A nanobody against a DUF2785 domain-containing protein from Bacillales

The most distinctive feature of this site is a proline exposed on one of the target's helices, with leucines on either side of it. The nanobody's third loop leans on that proline, while its first two loops reach across to a neighbouring helix and the short acidic turn that follows it. The target is a DUF2785 domain-containing protein from Bacillales, and the sequence shown may be one domain of it. Every structure, contact and outcome described here is computed; nothing has been measured.

Target sequence: MNDTRTKLMLDLQRIEKDEYQLREGEQHQNFLPLLLQHIGDPQPELRDNLIYPMFYMWIKEENRFSGEELRSLLTVLTDENHLFYNIGSEDDPSVITRTFSALPIALIVQRHRQNPFFNQEEIEQLMHAMLRYYKEEKDLRGYLSIGGWAHSASHGADVFVELVQCEESSVAMLREVLLAISGMLHNGRHIFSDEDDERLVKDRGYDD
Starting nanobody: EVQLVESGGGLVQAGGSLRLSCVASGIKLSRNTLAWYRQPPGNERDWVATIGSRSTNYADSVKGRFTVSRDNAKNTLYLQMNSLEPEDTATYYCWDWSNVIWGQGTLVTVSS

Predicted complex (target, then binder):
């Protein structure tokens, strides 16, 4: 039994019941490493119902992260252990870690759009990272029989939707985004059903 | 056995420089996102710098003065600290986001 995983679940369940408030002496930073370590957990109860809502509430609703913290968090989310974890692999669960890493990235960009903290170079770096993600991701299963949507194309599209709305985005970058989405949809025609295309646009967990 | 061990701390005059090292054993630092934090006396641990595979980020208070780097062949993370001020006095910790592990800390004291 993983004692740290079990403690994380209990702590997050408590925080959810407390309407996402932290007790005296607790900081969101105390939980963040474990949220990241388990972001691709095979159990949707932890991954979808506890970890993602913590990112959503603390980044978007409660604004607990400073711009400095969000820049650091973005560096972690876009690394070889998260967004690019085992990228290029198919028919294994590594896609879950990759796709669920994209979700808080979209939240960070939304936060930037509300009160900017990235400069243009940082936005361009993230755009290039997301374009590389779309290019290298080979596991395009829209819906897994166990664990629900893998959502690689949908969650990537969520980040692109936020990025194209940033003032820092150039026309050249917007063109690259459209080409990447078009390429994903062509590939998805081979792999995805029409329902998967609809879910790519609509099903994002808590935002629809 | 997994360890991060910081070194290079000490007493330095304001305006001076120090280079901190963090050597890992039992794990490889390559491909991991790593960070430096510091804890001033009597205060909470503050973020200093983060290094990923393609980017570095710095707290506003140290930007332009501190440089984070790594040497994958030596499995070592570095922090070059220039133009030190008394406000930089702290215990400096290295951190590995992937392995969820802290080093033991190295004390930097900047005298005026």
């Amino acid at each position: 039994m993983n004692d740290t995983r079990t403690k994380l679940m209990l702590d997050l369940q408590r925080i959810e019941k407390d309407e996402y408030q932290l007790r005296e002496g607790e900081q969101h930073q105390n939980f963040l490493p474990l949220l990241l370590q388990h972001i691709g957990d095979p159990q949707p109860e932890l991954r979808d119902n506890l970890i993602y809502p913590m990112f959503y509430m603390w980044i978007k609703e409660e604004n607990r992260f400073s711009g400095e913290e969000l820049r650091s968090l973005l560096t972690v989310l876009t690394d070889e252990n998260h967004l690019f974890y085992n990228i290029g692999s198919e028919d294994d669960p590594s896609v879950i870690t990759r796709t669920f890493s994209a979700l808080p990235i979209a939240l960070i960009v939304q936060r930037h759009r509300q009160n900017p903290f990235f400069n243009q170079e940082e936005i361009e770096q993230l755009m290039h990272a997301m374009l590389r993600y779309y290019k290298e991701e080979k596991d395009l299963r829209g819906y897994l029989s166990i664990g629900g949507w893998a959502h690689s194309a949908s969650h990537g599209a969520d980040v692109f939707v936020e990025l194209v709305q940033c003032e820092e985005s150039s026309v050249a970058m917007l063109r690259e985004v459209l080409l990447a989405i078009s390429g994903m949809l062509h590939n998805g025609r081979h792999i995805f059903s029409d329902e998967d295309d609809e879910r790519l646009v609509k099903d994002r967990g808590y935002d629809d | 056995e997994v360890q991060l061990v910081e070194s290079g701390g000490g007493l330095v005059q304001a305006g001076g420089s120090l280079r901190l090292s963090c050597v890992a054993s039992g794990i490889k630092l390559s491909r991991n996102t790593l960070a430096w934090y510091r804890q001033p006396p009597g205060n909470e641990r503050d973020w200093v710098a983060t290094i990923g595979s393609r980017s570095t980020n710095y707290a506003d208070s140290v930007k332009g003065r501190f440089t984070v780097s790594r040497d994958n062949a030596k499995n070592t993370l570095y922090l070059q600290m220039n133009s030190l001020e008394p406000e930089d006095t702290a215990t400096y910790y290295c951190w590995d986001w992937s392995n969820v592990i802290w080093g033991q800390g190295t004390l930097v004291t900047v005298s005026s």

Residues are counted straight along each chain, so the nanobody numbers are not those of an antibody scheme. The proline is target P33. In the starting model, binder W95, W97 and V100, all in CDR3, pack against it, and W97 also covers target L32, L36 and V76. From CDR1, binder T33 hydrogen-bonds to target D79 and N32 to target N81. From CDR2, T50 hydrogen-bonds to target S72 and N57 to target T75. On the framework, binder D60 forms a salt bridge with target R71. Each candidate below changes the template, meaning the best design so far.

The first candidate carries I51→N, in CDR2. The flag on this edit is a possible loss of affinity, a plain one by prediction, so the template stays as it is. I51 only grazes target T75, and N51 keeps no lasting contact with the target. So small a contact can't explain much; perhaps a polar amide simply suits this spot less well than a greasy side chain.

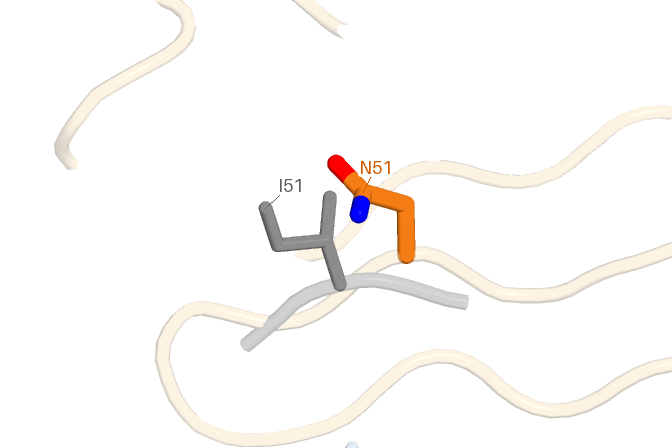
Close-up of I51→N, with the old side chain in gray and the new one in orange; target residues would be blue, but none is close enough to be drawn. Each close-up shows one of several predicted models, with close polar atoms joined by dashes; a bond that most other predictions lack is treated as absent in the text.

Next comes G52→W, one position along in CDR2. Should this edit be made, recognition of the target is predicted to deteriorate badly, and the template is kept. G52 has no side chain and makes only slight contact with target T75. With W52 the model no longer settles on a reliable placement of the nanobody, so its contacts can't be read. The likely reason is size: a large aromatic ring goes where there was no side chain at all.

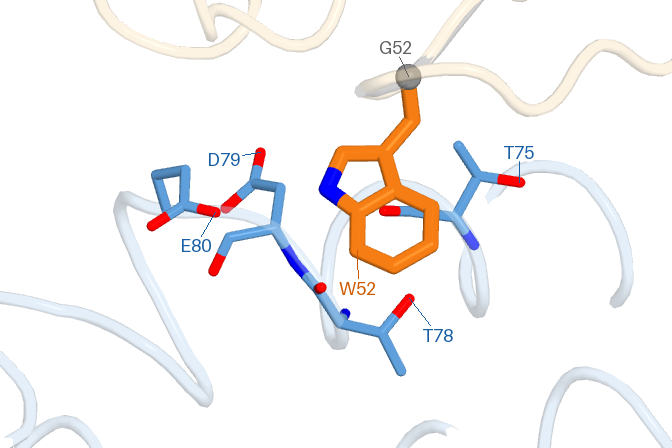
Close-up of G52→W, the variant laid onto the earlier design's pose, with target T75, T78, D79 and E80.

The edit in the next candidate is R54→V, also in CDR2. The interaction between the target and this variant is predicted to benefit, and V54 enters the template. R54 sits near target R132, and both carry positive charge. V54 makes only light contact with target T78 and Q125, so the gain probably owes more to removing the repulsion than to anything the valine adds.

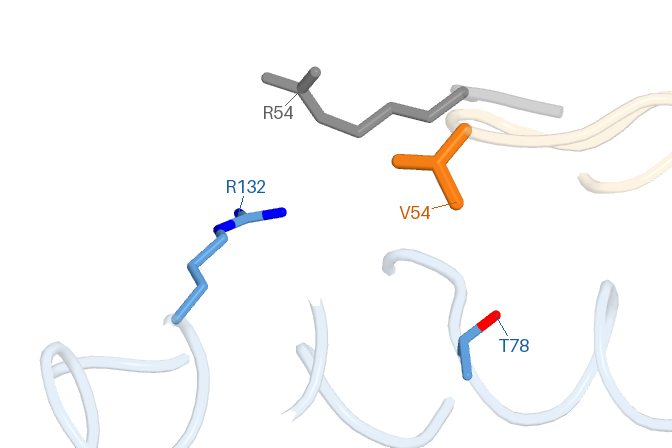
Close-up of R54→V, with target T78 and R132.

V100→I moves to CDR3, at the proline. Judged against the template, this variant's hold on the target is predicted to be firmer, and I100 is carried forward. In the template V100 packs on target P33 alone; I100 packs on P33, L34 and Q37. The extra carbon of isoleucine plausibly lets it cover more of this largely hydrophobic patch. The packing of binder N57 on target R71 is lost, evidently at no great cost.

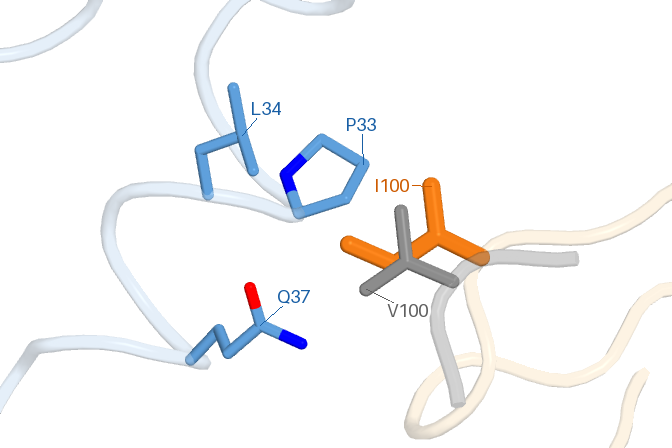
Close-up of V100→I, with target P33, L34 and Q37.

G52→D returns to the glycine of CDR2. The flag here is a possible loss of affinity, and a large one by prediction; the template doesn't change. D52 gains a hydrogen bond to target S72, yet the whole nanobody settles in a different pose. Since tryptophan and aspartate differ in almost everything except having a side chain, the likely inference is that position 52 has little room for one.

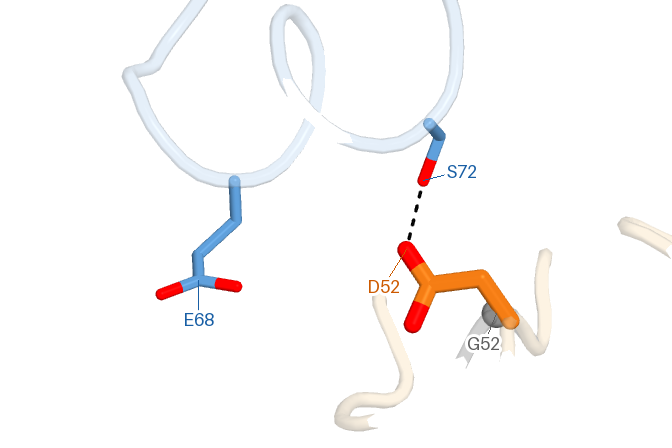
Close-up of G52→D, the old binder laid onto the new pose, with target E68 and S72.

The next candidate makes R31→L, in CDR1. Should this edit be made, recognition is predicted to deteriorate, so R31 remains. R31 packs on target E80 and forms a salt bridge with it. L31 still packs on E80 but has no charge to offer, which probably accounts for the loss. Binder N57 regains its packing on target R71, without making up the difference.

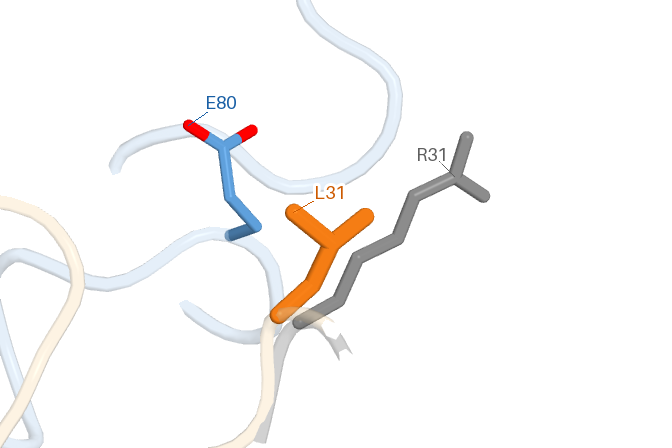
Close-up of R31→L, with target E80.

I100→P goes back to the CDR3 position beside the proline. The interaction between the target and this variant is predicted to suffer, and the template keeps I100. The isoleucine packs on target P33, L34 and Q37; P100 keeps only P33. Proline's compact, rigid ring probably can't spread over the neighbours as isoleucine does.

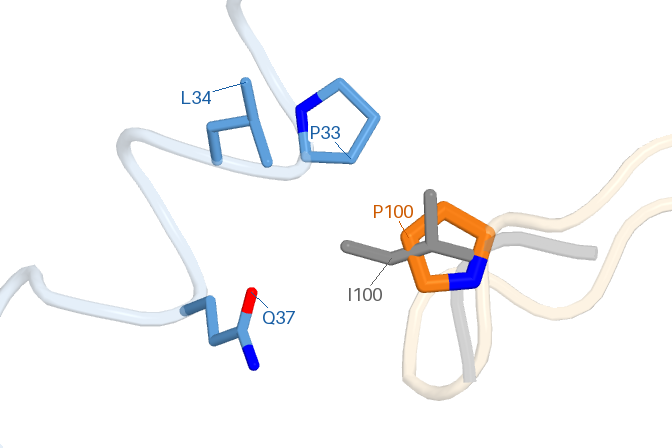
Close-up of I100→P, with target P33, L34 and Q37.

T50→R is an edit in CDR2, facing the helix that carries target R71, S72 and T75. Judged against the template, this variant's hold on the target is expected to be neither firmer nor looser, and T50 stays. T50 packs on S72 and T75 and hydrogen-bonds to S72. R50 does all of that, adds a hydrogen bond to T75 and packs on R71. In exchange, binder W47 loses its packing on S72, and binder S55 and N57 lose their hydrogen bonds to T75. The longer side chain seems to win contacts at its neighbours' expense.

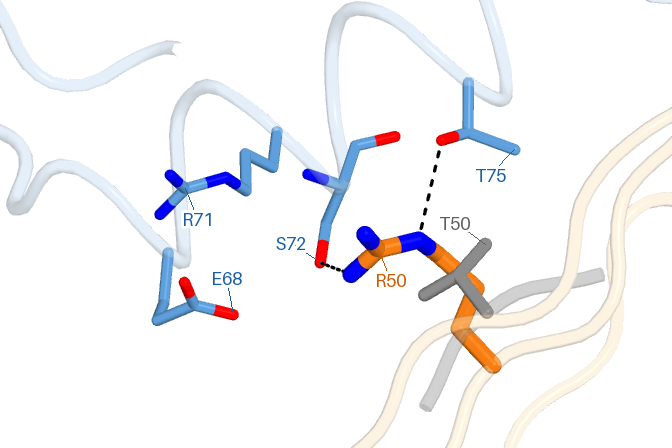
Close-up of T50→R, with target E68, R71, S72 and T75.

With S55→L the edit is again in CDR2. The flag is a possible gain in affinity, plain in size by prediction, and L55 joins the template. S55 makes a single hydrogen bond to target T75. L55 gives that up and packs on target L74, T75, T78 and Q125. The hydrogen bond from binder N32 to target N81 goes too. A greasy side chain covering four residues appears to be worth more here than either hydrogen bond.

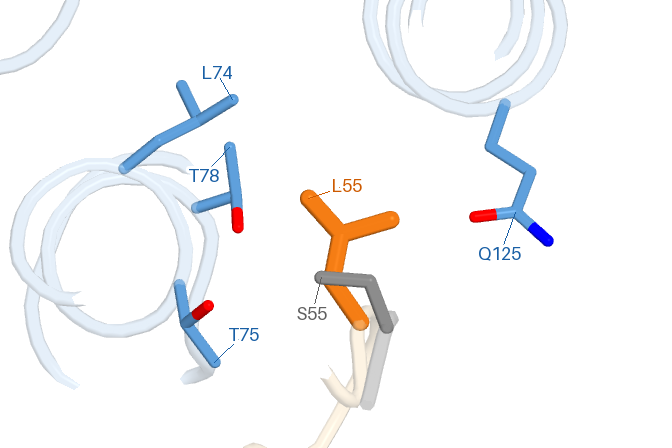
Close-up of S55→L, with target L74, T75, T78 and Q125.

S53→T is in CDR2, beside the acidic turn. Should this edit be made, recognition is predicted to continue unaltered, and the template keeps its serine. The side chain of S53 hydrogen-bonds to the backbone of target E80 and packs on that residue, and T53 does both as well. Threonine keeps the hydroxyl, which probably explains the match. Binder I100 loses its packing on target L34, with no predicted penalty.

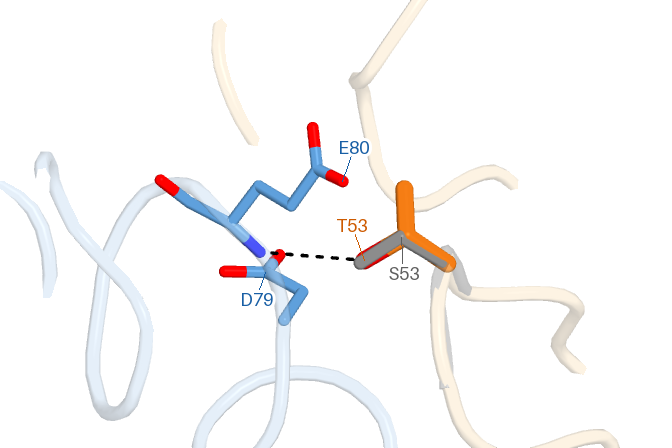
Close-up of S53→T, with target D79 and E80.

The next candidate carries N32→G, in CDR1. The interaction between the target and this variant is predicted to be unaffected, and N32 stays. N32 by now only skims target N81, and G32 does the same, so there is little side-chain contact to lose. Binder T33 drops its packing on target T75, again without a predicted cost.

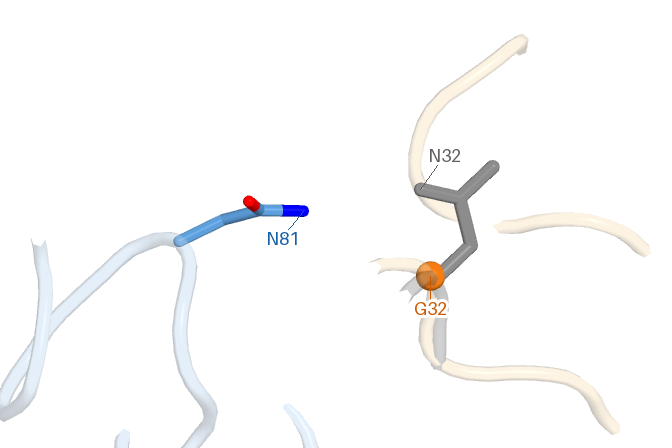
Close-up of N32→G, with target N81.

N32→R tries a different residue at the same CDR1 position. Judged against the template, this variant's hold on the target is predicted to be looser, so the asparagine remains. R32 finds no stable contact with the target, and the hydrogen bond from binder S98 to target N81 disappears, while binder N57 packs on target R71. As glycine is tolerated here, the trouble is probably arginine's bulk or charge, not the loss of the asparagine.

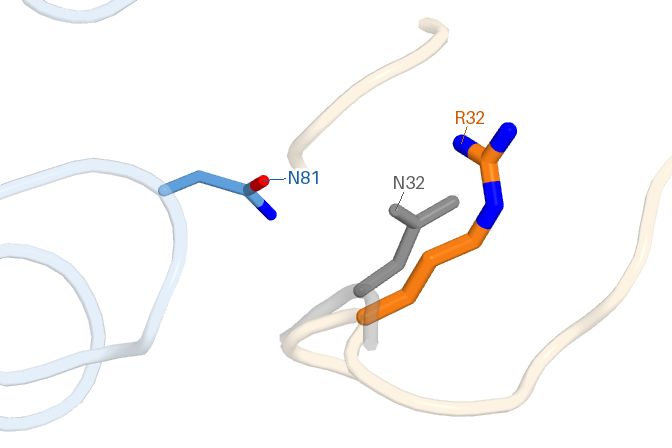
Close-up of N32→R, with target N81.

W97→V changes a CDR3 residue in the middle of the hydrophobic contact. The flag is a possible loss of affinity, a large one by prediction, and W97 stays in the template. The tryptophan packs on target L32, P33, L36 and V76; V97 reaches only V76. Binder W95 also lets go of P33. New contacts from binder N57 to target R71, a hydrogen bond to its backbone and some packing, don't compensate. Valine is probably too small to fill the space the broad ring occupied.

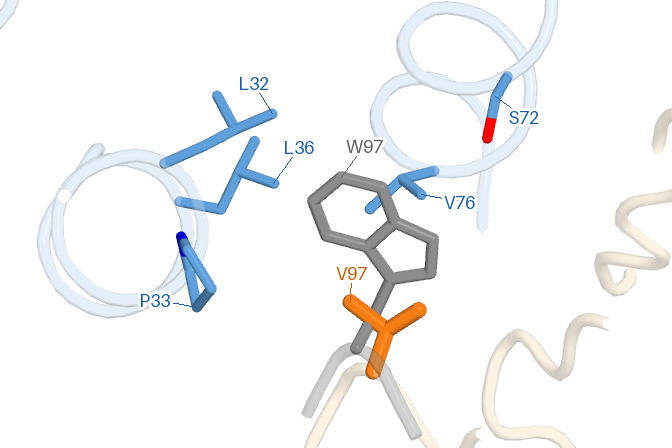
Close-up of W97→V, with target L32, P33, L36, S72 and V76.

T33→N is an edit in CDR1, next to target D79. Should it be made, recognition is predicted to deteriorate, and the template is unchanged. N33 keeps the hydrogen bond to D79 and the packing on target V76, and adds packing on D79, but loses T75. Binder T50 stops packing on target S72, while the backbone of binder S98 gains a hydrogen bond to target Q37. The contacts don't settle the matter, since the same T75 packing vanished in the N32→G candidate without predicted harm.

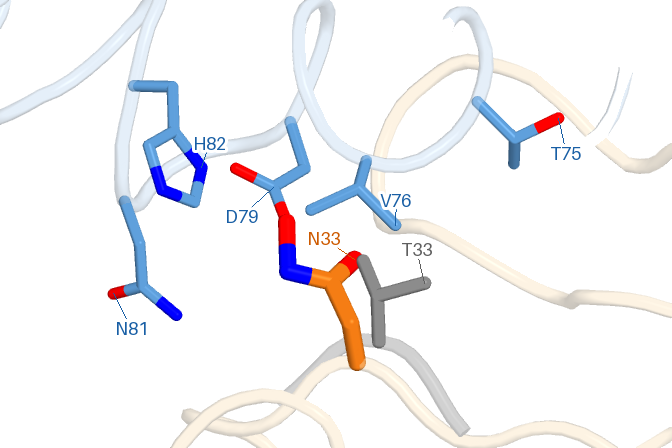
Close-up of T33→N, with target T75, V76, D79, N81 and H82.

S53→V returns to the CDR2 serine. The interaction between the target and this variant is predicted to suffer, so S53 is kept. V53 still packs on target E80, but it has no polar group with which to hydrogen-bond to that residue's backbone, and this is the likeliest cause. Binder R31 loses its backbone hydrogen bond to target N81, though it gains packing on E80. Binder V54 picks up target A129, and N57 hydrogen-bonds to the backbone of target R71. I100 again loses L34, but that also happened with threonine, at no predicted cost.

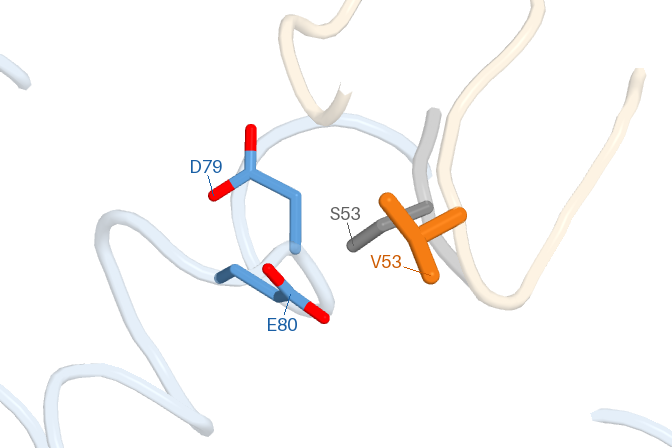
Close-up of S53→V, with target D79 and E80.

S53→N places an amide at the same position. Judged against the template, this variant's hold on the target is predicted to be neither firmer nor looser, and S53 stays. N53 keeps the hydrogen bond to the backbone of target E80, adds another to E80 and packs on target D79 as well. Binder N57 packs on target R71, while I100 loses L34. Why the added contacts bring no predicted gain isn't clear from the model.

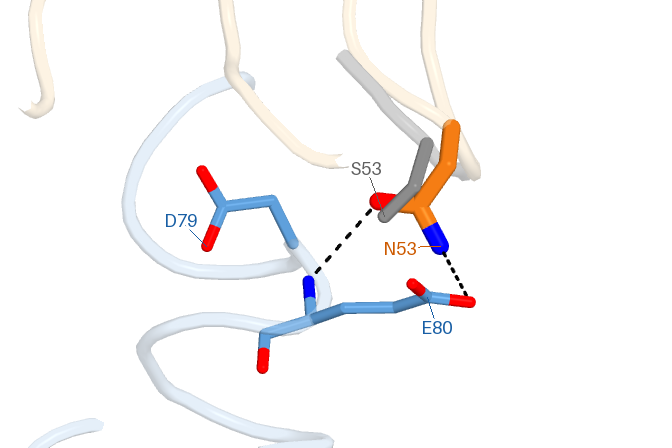
Close-up of S53→N, with target D79 and E80.

The best design is therefore the start with R54→V + V100→I + S55→L. Each edit was predicted to help when it was added, and together they are predicted to give a large improvement over the starting nanobody.

Final nanobody: EVQLVESGGGLVQAGGSLRLSCVASGIKLSRNTLAWYRQPPGNERDWVATIGSVLTNYADSVKGRFTVSRDNAKNTLYLQMNSLEPEDTATYYCWDWSNIIWGQGTLVTVSS

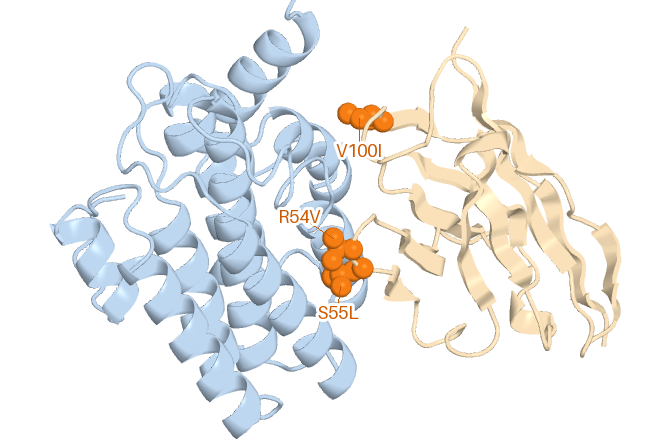
The whole final complex, with the target in pale blue, the binder in pale orange and the side chains that differ from the start as orange spheres.

What this target wants, as far as the predictions go, is a hydrophobic CDR3 over P33. They strongly favor a broad aromatic side chain at binder position 97, against target L32, P33, L36 and V76; valine is too little. At position 100 they favor isoleucine over both valine and proline. W95 also packs on P33, but it was never varied, so its own worth is untested.

In CDR2, the predictions favor a greasy side chain at position 55, over target L74, T75 and T78, and an uncharged one at position 54, away from target R132. Position 53 should be able to hydrogen-bond to the backbone of target E80: serine, threonine and asparagine are predicted to be equivalent, and valine worse. Position 52 is best left as glycine, and position 51 as isoleucine, though the reason there is less clear. Position 50 accepts threonine or arginine with no predicted difference.

In CDR1, a positive charge at position 31 suits the acidic E80. Position 32 tolerates asparagine or glycine but not arginine, and threonine is preferred to asparagine at position 33, for reasons the contacts leave open. On the framework, binder D60 pairs with target R71 and K63 with target E122; neither was varied, but opposite charges make both sensible to keep. The things to avoid are positive charge near R132, any side chain at position 52, and trading the broad CDR3 surface over P33 for something smaller.